Engineer: This site on a bacterial site-specific integrase puts nonpolar helix surfaces right beside histidines, arginines and exposed loop backbone. A binder has to cover the greasy parts while giving the polar groups partners. We start with a helical minibinder of 63 residues.

Target: MRWVRLTLNQAVRDRRILSSPAQGLRLPQLRRSDMRILDAAGVDALADALPERYGSLAIVAAYTGLRWGEPAGLRVADVDMLRRRLTVHTSLIEASGQPPKLGTPKSSASERTITLPQIVIETLASHLEQHPPADGIIWTTEQGAFLRRGSFGRIWRRAVAESVGAPCRIHDLRHTHAAWLIAAGEHPKAIQTRLGHSSIQVTIDRYGHLMDGLDNQTADRLDAIAQTARGPHVAQTPPAIGL

Starting binder: MSRAEQIALTLRLLNELARALPDDTPDEEIFGAFFGMAEAVRRAFRLGLSPREAAERFRRRIQ

Modelled complex:
Amino acid sequence: MRWVRLTLNQAVRDRRILSSPAQGLRLPQLRRSDMRILDAAGVDALADALPERYGSLAIVAAYTGLRWGEPAGLRVADVDMLRRRLTVHTSLIEASGQPPKLGTPKSSASERTITLPQIVIETLASHLEQHPPADGIIWTTEQGAFLRRGSFGRIWRRAVAESVGAPCRIHDLRHTHAAWLIAAGEHPKAIQTRLGHSSIQVTIDRYGHLMDGLDNQTADRLDAIAQTARGPHVAQTPPAIGL
Amino acid sequence: MSRAEQIALTLRLLNELARALPDDTPDEEIFGAFFGMAEAVRRAFRLGLSPREAAERFRRRIQ
Repeated sequence: MRWVRLTLNQAVRDRRILSSPAQGLRLPQLRRSDMRILDAAGVDALADALPERYGSLAIVAAYTGLRWGEPAGLRVADVDMLRRRLTVHTSLIEASGQPPKLGTPKSSASERTITLPQIVIETLASHLEQHPPADGIIWTTEQGAFLRRGSFGRIWRRAVAESVGAPCRIHDLRHTHAAWLIAAGEHPKAIQTRLGHSSIQVTIDRYGHLMDGLDNQTADRLDAIAQTARGPHVAQTPPAIGL
Repeated sequence: MSRAEQIALTLRLLNELARALPDDTPDEEIFGAFFGMAEAVRRAFRLGLSPREAAERFRRRIQ
């Protein structure tokens, strides 16, 4: 593992980018997360690298946080363009050895209605104008069939390689969406409802050791203030911060 | 530091956290980690850490 995994990985990646055959061999792509948080420009680049028929799926996924089966099964009837709402009621189900079909969520929290930003409304309107659905399914193959995880996954991975340069699954757009809202300070309950989770435990204590030393740093600053006003005080170096 | 700059720093740290988590981490656990990290960053700013100090501290602990 790497104390500077991200930083050291960047240096190793630069050497690996030099087309060494060891690039795939060295490694250990197992050490990298399959998850990637994109910014809006990265989402746009990914959408542009996808075949024109599918670029809108990436935009909608990033700005709604839908799980893979949800956009893949999304119907025109599920979208209220005038009220700017999307109802998640079905998802695409693929079982081994069976044709894909629409199914309903098993959890009541997964059924939800979400508000749609203007970019999603404009993207869907443009998509439906260019690709009117015969059977009411928003994203299909050119032949009108459901998208399949395997063949669409290949299309997706090629677009990712051409645009963002690091592994990014479709599900990573859902993580991207969550990260955007959380960083913006959206209320946890609103985020839980939008993502279709019944409960997300916010546990400051789980990451409390990321904060462990801040109190010691505060004490050090107070000692510095006191030394400016009164005279030297030899503060004990903070003990190692426990995890 | 502007609100936009704080959001941008938080997003960079959330991306680093996401990349450090095991590949099979469930969504529930990832989102909980995101909440915890974002709260820790906001607290660090309230305590007066510079953006650089906050980022360096959290990167050390992620690793």

Analyst: Every structure and outcome here comes from computational prediction, with nothing measured in an assay. Each candidate is compared with the working design, the best one so far.

Engineer: Take D27->Q. In the binder's second helix, D27 hydrogen-bonds to target H171 and H175 and forms a salt bridge with R174.

Analyst: That is predicted to impair binding severely, and no reliable pose emerges. Glutamine can still hydrogen-bond, but it is longer and uncharged, so this polar cluster probably needs aspartate's reach, its charge or both.

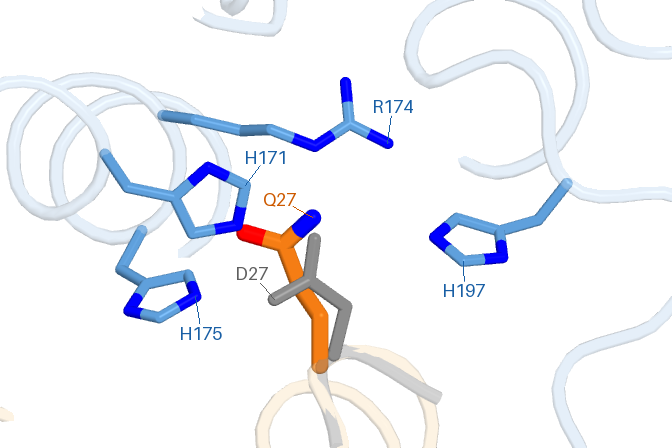
D27->Q overlaid near target H171, R174 and H175, with the old side chain gray, the new one orange and target residues blue. The close-ups each come from a single predicted structure, whose polar contacts are dashed; some don't hold up in repeat predictions, and the text doesn't count them.

Engineer: What about T10->S/L11->N in the first helix? T10 rests on target A183, and L11 on A179, W180 and A183.

Analyst: It ranks far worse, with no dependable placement. Putting a polar amide on that nonpolar patch is a plausible cause, though threonine's lost methyl could matter too.

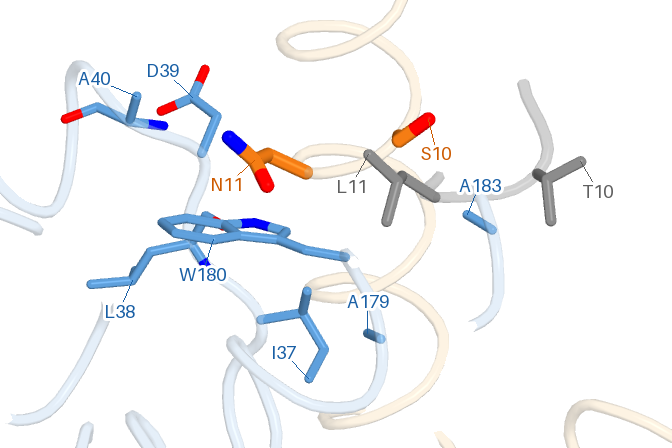
An overlay of T10->S/L11->N near target A179, W180 and A183.

Engineer: And T10->S/D27->E, changing the contacts with target A183 and the H171, R174 and H175 cluster?

Analyst: The pair is predicted to destabilize the complex greatly, leaving its arrangement uncertain. Glutamate keeps the charge, so its extra length may be the trouble, but T10->S is not tested alone.

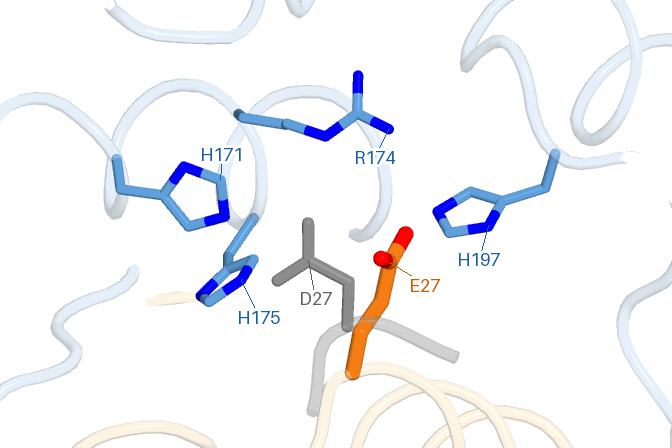
An overlay of D27->E beside target H171, R174 and H175.

Engineer: How does R3->Q/E53->K do? R3 hydrogen-bonds to the backbone of target A184, while E53, in the third helix, has no lasting contact.

Analyst: It is predicted to be strongly deleterious, without a credible pose. Glutamine may fall short of that backbone, or the charge reversal may disturb the binder itself.

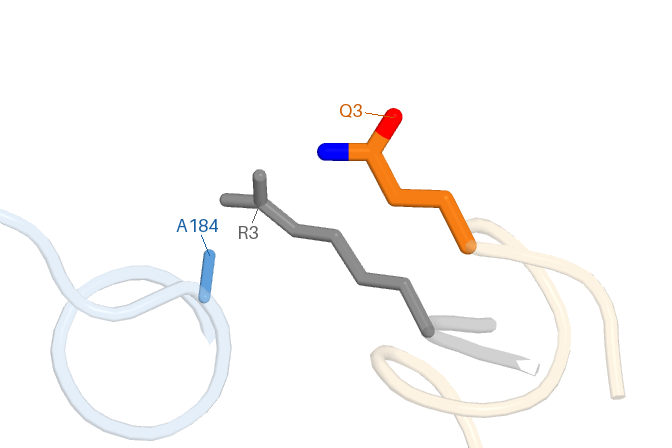
An overlay of R3->Q next to target A184.

Engineer: Consider E28->F/E39->M in the second helix. E28 grazes target H197, S199 and I200, and E39 has no regular partner.

Analyst: This ranks much worse, and the binder cannot be placed with confidence. A bulky ring may fit poorly against the target's polar loop, but such faint original contacts explain little.

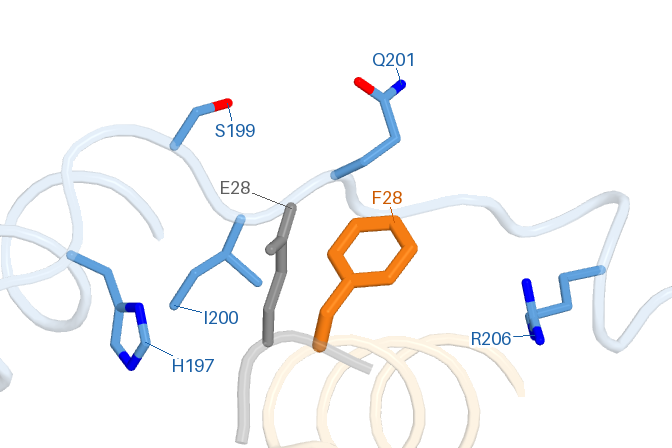
An overlay of E28->F near target H197, S199 and I200.

Engineer: What of L14->K/A18->N? In the first helix, L14 lies against target A179, and A18 against M35 and I37.

Analyst: Binding is predicted to be badly impaired, with no trustworthy pose. Both substitutions bring polar groups to nonpolar contacts, where shedding water would be costly. Either could be responsible.

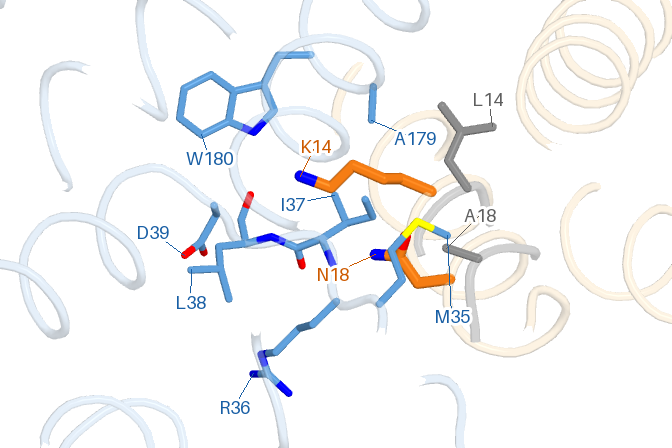
An overlay of L14->K/A18->N near target M35, I37 and A179.

Engineer: Suppose we use A18->V/E39->S, at the alanine facing target M35 and I37 and the unpartnered glutamate.

Analyst: That ranks far worse and yields no clear complex. Position 18 may lack room for more than a methyl, which would also fit the asparagine result. Valine and serine are also poorer helix formers than the residues they replace.

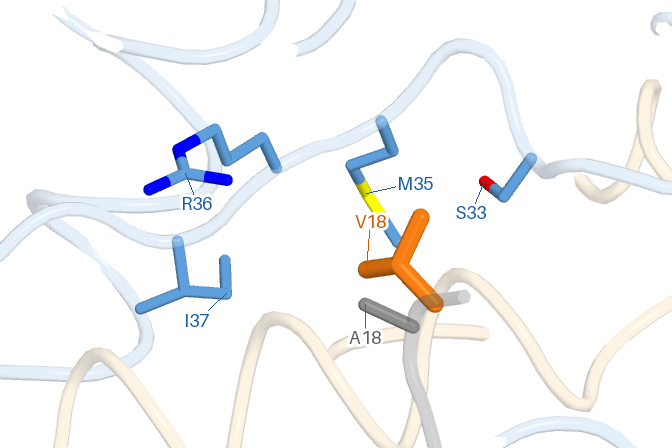
An overlay of A18->V beside target M35 and I37.

Engineer: And A40->V/Q63->N? Binder A40 just brushes target M211, and the terminal Q63 brushes target L6.

Analyst: The pair is predicted to be neutral, so it is not kept. Neither new residue holds a contact, although the pose shifts and binder P51 meets target L222. The original contacts probably contribute little.

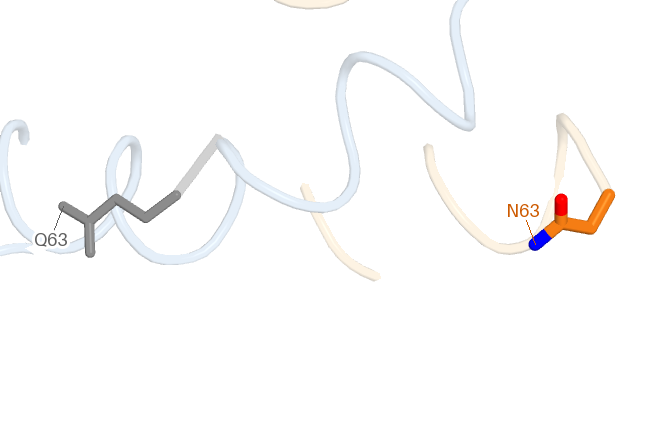
An overlay of Q63->N, with no target residue near enough to draw.

Engineer: What happens with F35->M/E53->N? In the second helix, F35 nestles among target I182, P188, I191, I200 and V202. E53 has no stable partner.

Analyst: The prediction is a sharply destabilized complex with no settled pose. Flexible methionine may be a poor stand-in for a flat ring, though E53->N could contribute.

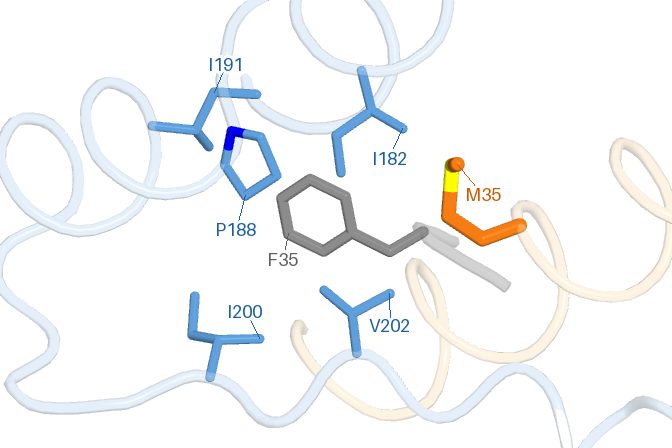
An overlay of F35->M among target I182, P188, I191, I200 and V202.

Engineer: Try I7->E/Q63->R. I7, in the first helix, covers target A183 and A184, and Q63 skims L6.

Analyst: It ranks about the same, and the working design stays. In a shifted pose, E7 touches both alanines, while R63 finds no steady partner. Glutamate's methylenes may supply enough contact while its charge stays in water.

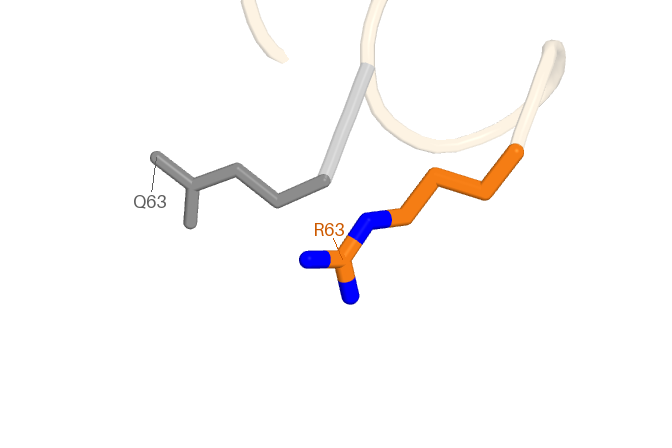
An overlay of Q63->R, with no target residue within drawing range.

Engineer: And I7->E/F35->L, altering the contacts with those target alanines and the pocket around I182 and P188?

Analyst: This is predicted to be highly deleterious, and the pose is unresolved. Since E7 is tolerated in the previous candidate, suspicion falls on leucine. Being nonpolar may not suffice at position 35.

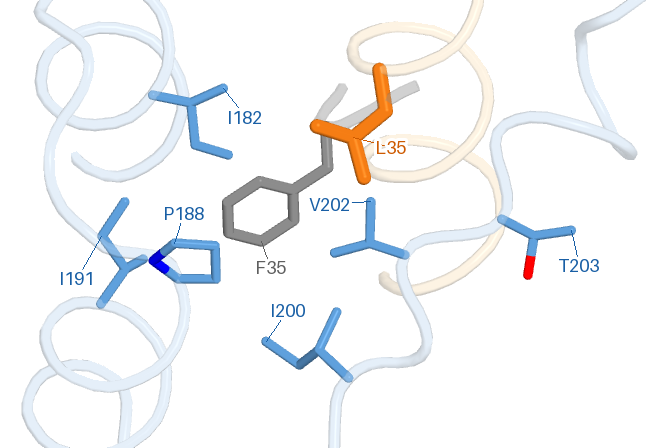
An overlay of F35->L near target I182, P188, I191 and I200.

Engineer: How about I7->E/L49->E? I7 sits on target A183 and A184, and L49, in a binder loop, lightly touches target L214.

Analyst: It ranks far worse, with no convincing pose. L49->E is the likelier cause, again because E7 can be tolerated. That slight contact hardly explains it, so the leucine may support the binder's own fold.

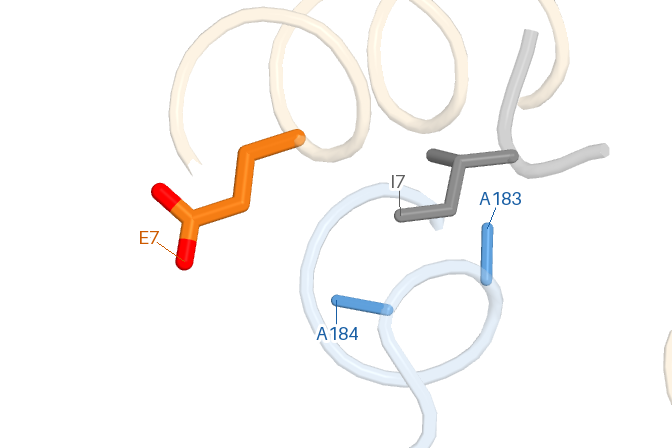
An overlay of I7->E beside target A183 and A184.

Engineer: Next door is G48->Y, at a loop glycine with no persistent target contact.

Analyst: That substitution alone is predicted to impair binding greatly, leaving the placement in doubt. The contacts offer no explanation. Glycine can adopt backbone angles that tyrosine disfavors, and the turn may need them.

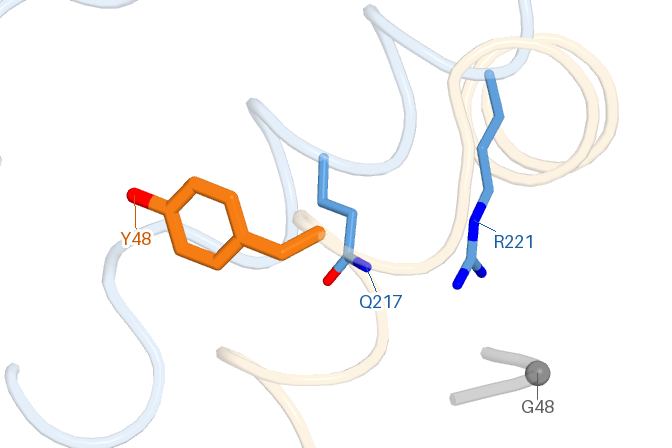
An overlay of G48->Y near target Q217 and R221.

Engineer: What about D27->R/F35->R? D27 engages target H171, R174 and H175, and F35 fills the pocket by I182 and P188.

Analyst: Severe destabilization is predicted, and no firm pose results. One arginine would face the like charge of target R174, and the other would bring charge into a greasy pocket. Either might be enough.

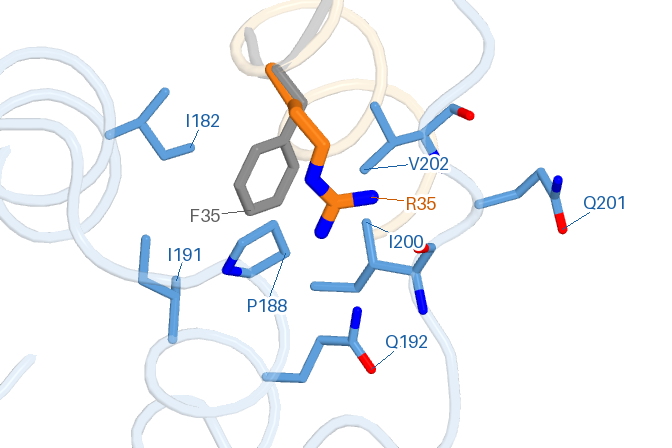
An overlay of F35->R near target I182, P188, I191 and I200.

Engineer: Take A40->E, at the second-helix alanine that grazes target M211.

Analyst: It is predicted to improve binding and becomes the working design. The pose shifts, and E40 lies against target L214. Glutamate may reach surface that alanine and valine cannot, though the contacts do not reveal a role for its charge.

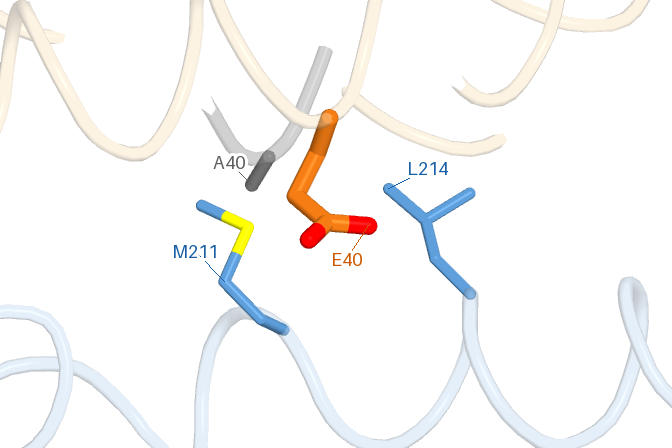
A40->E beside target M211 and L214.

Engineer: With E40 in place, what does Q63->R do? Q63 now has no consistent contact.

Analyst: The ranking is essentially unchanged, so glutamine stays. R63 gains no lasting partner, and as the pose moves, binder E28 loses a contact with target H197. The terminus seems to matter little.

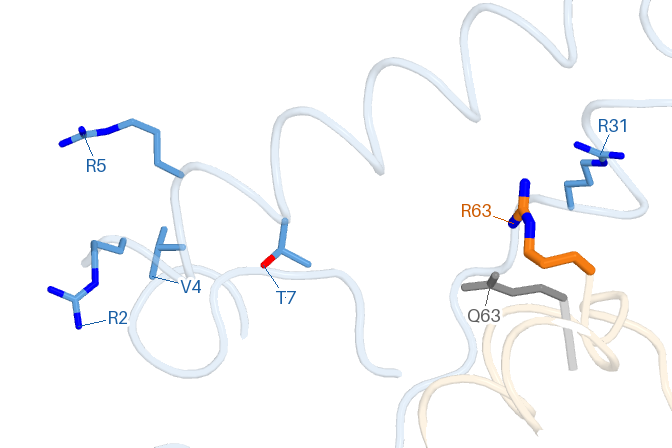
Q63->R near target R2, V4, R5, T7 and R31.

Engineer: And I30->V/F35->Y? In the second helix, I30 touches target M35 and H175, while F35 now touches I182, P188, I191 and I200.

Analyst: The pair is predicted to stabilize the complex, and both join E40 in the working design. V30 keeps the same partners. In a shifted pose, Y35 retains I182 and P188 but leaves I191 and I200, and binder D23 gains a hydrogen bond to the backbone of target M35. Tyrosine preserves the aromatic ring that methionine, leucine and arginine lack, which may be why it fits. Neither substitution can be credited alone.

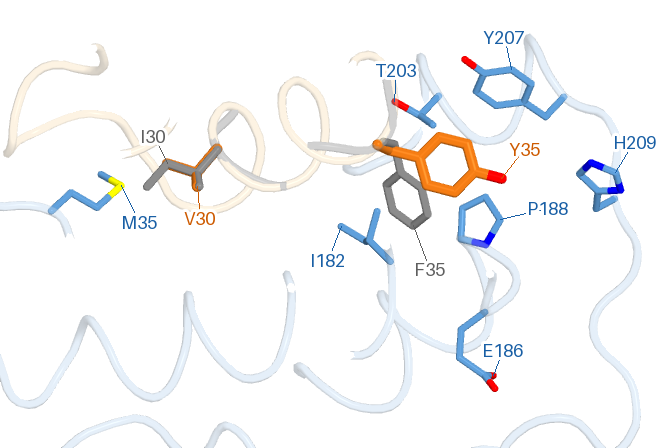
An overlay of I30->V/F35->Y near target M35, I182, P188 and Y207.

Engineer: What of R19->Q/E39->Q? R19, in the first helix, makes a backbone hydrogen bond with target S33 and lies against the like-charged R36. E39 still has no steady partner.

Analyst: This is predicted to be beneficial, and both are carried forward. The pose shifts, with Q19 only skimming target R32, S33, M35 and R36, and Q39 resting on M211. Binder E29 regains its starting salt bridge with target R206, and binder I62 meets target Y207. Relief of charge repulsion is a plausible reason, but the new M211 contact could matter as well.

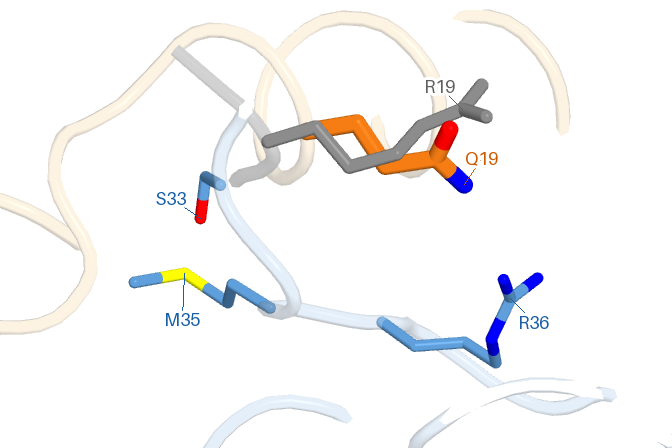
An overlay of R19->Q beside target S33, M35 and R36.

Engineer: Which design is best overall?

Analyst: That one, carrying R19->Q/I30->V/F35->Y/E39->Q/A40->E. It ranks far better than the start, and its predicted interface is confident.

Final binder: MSRAEQIALTLRLLNELAQALPDDTPDEEVFGAFYGMAQEVRRAFRLGLSPREAAERFRRRIQ

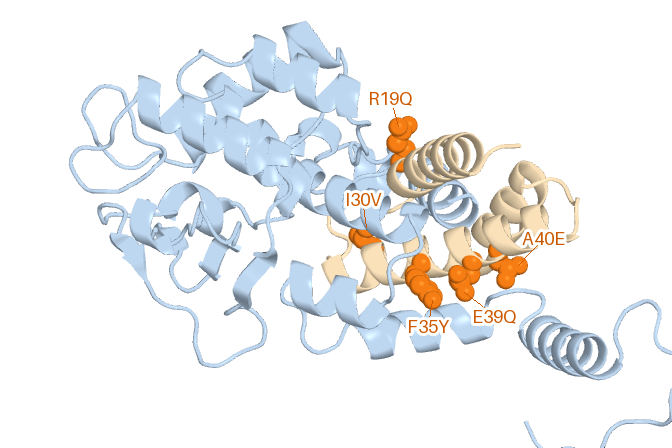
The final complex, with the target pale blue, the binder pale orange and side chains that differ from the start as orange spheres.

Engineer: So what does this target want from a binder?

Analyst: The predictions favor a short acidic anchor, D27, against target H171, R174 and H175, with nonpolar contacts nearby. Binder L11 and L14 cover the patch around target A179, and small A18 fits against M35 and I37. V30, F31 and F34 gather around target H175, though the two phenylalanines are never varied. Position 35 appears to need an aromatic ring beside target P188.

At the edges, the predictions favor an uncharged residue at 19 near target R36, and long polar side chains at 39 and 40. In the final model, both touch target M211, and E40 hydrogen-bonds to the backbone of D212. Binder R3 keeps its hydrogen bond to target A184, while positions 7 and 63 look more forgiving.

The predictions argue against replacing D27, polar groups at 11 and 14, extra bulk at 18, and nonaromatic residues at 35, although most of that evidence comes from paired substitutions. They also caution against altering the binder's G48 and L49 loop, which seems to matter despite making so little contact.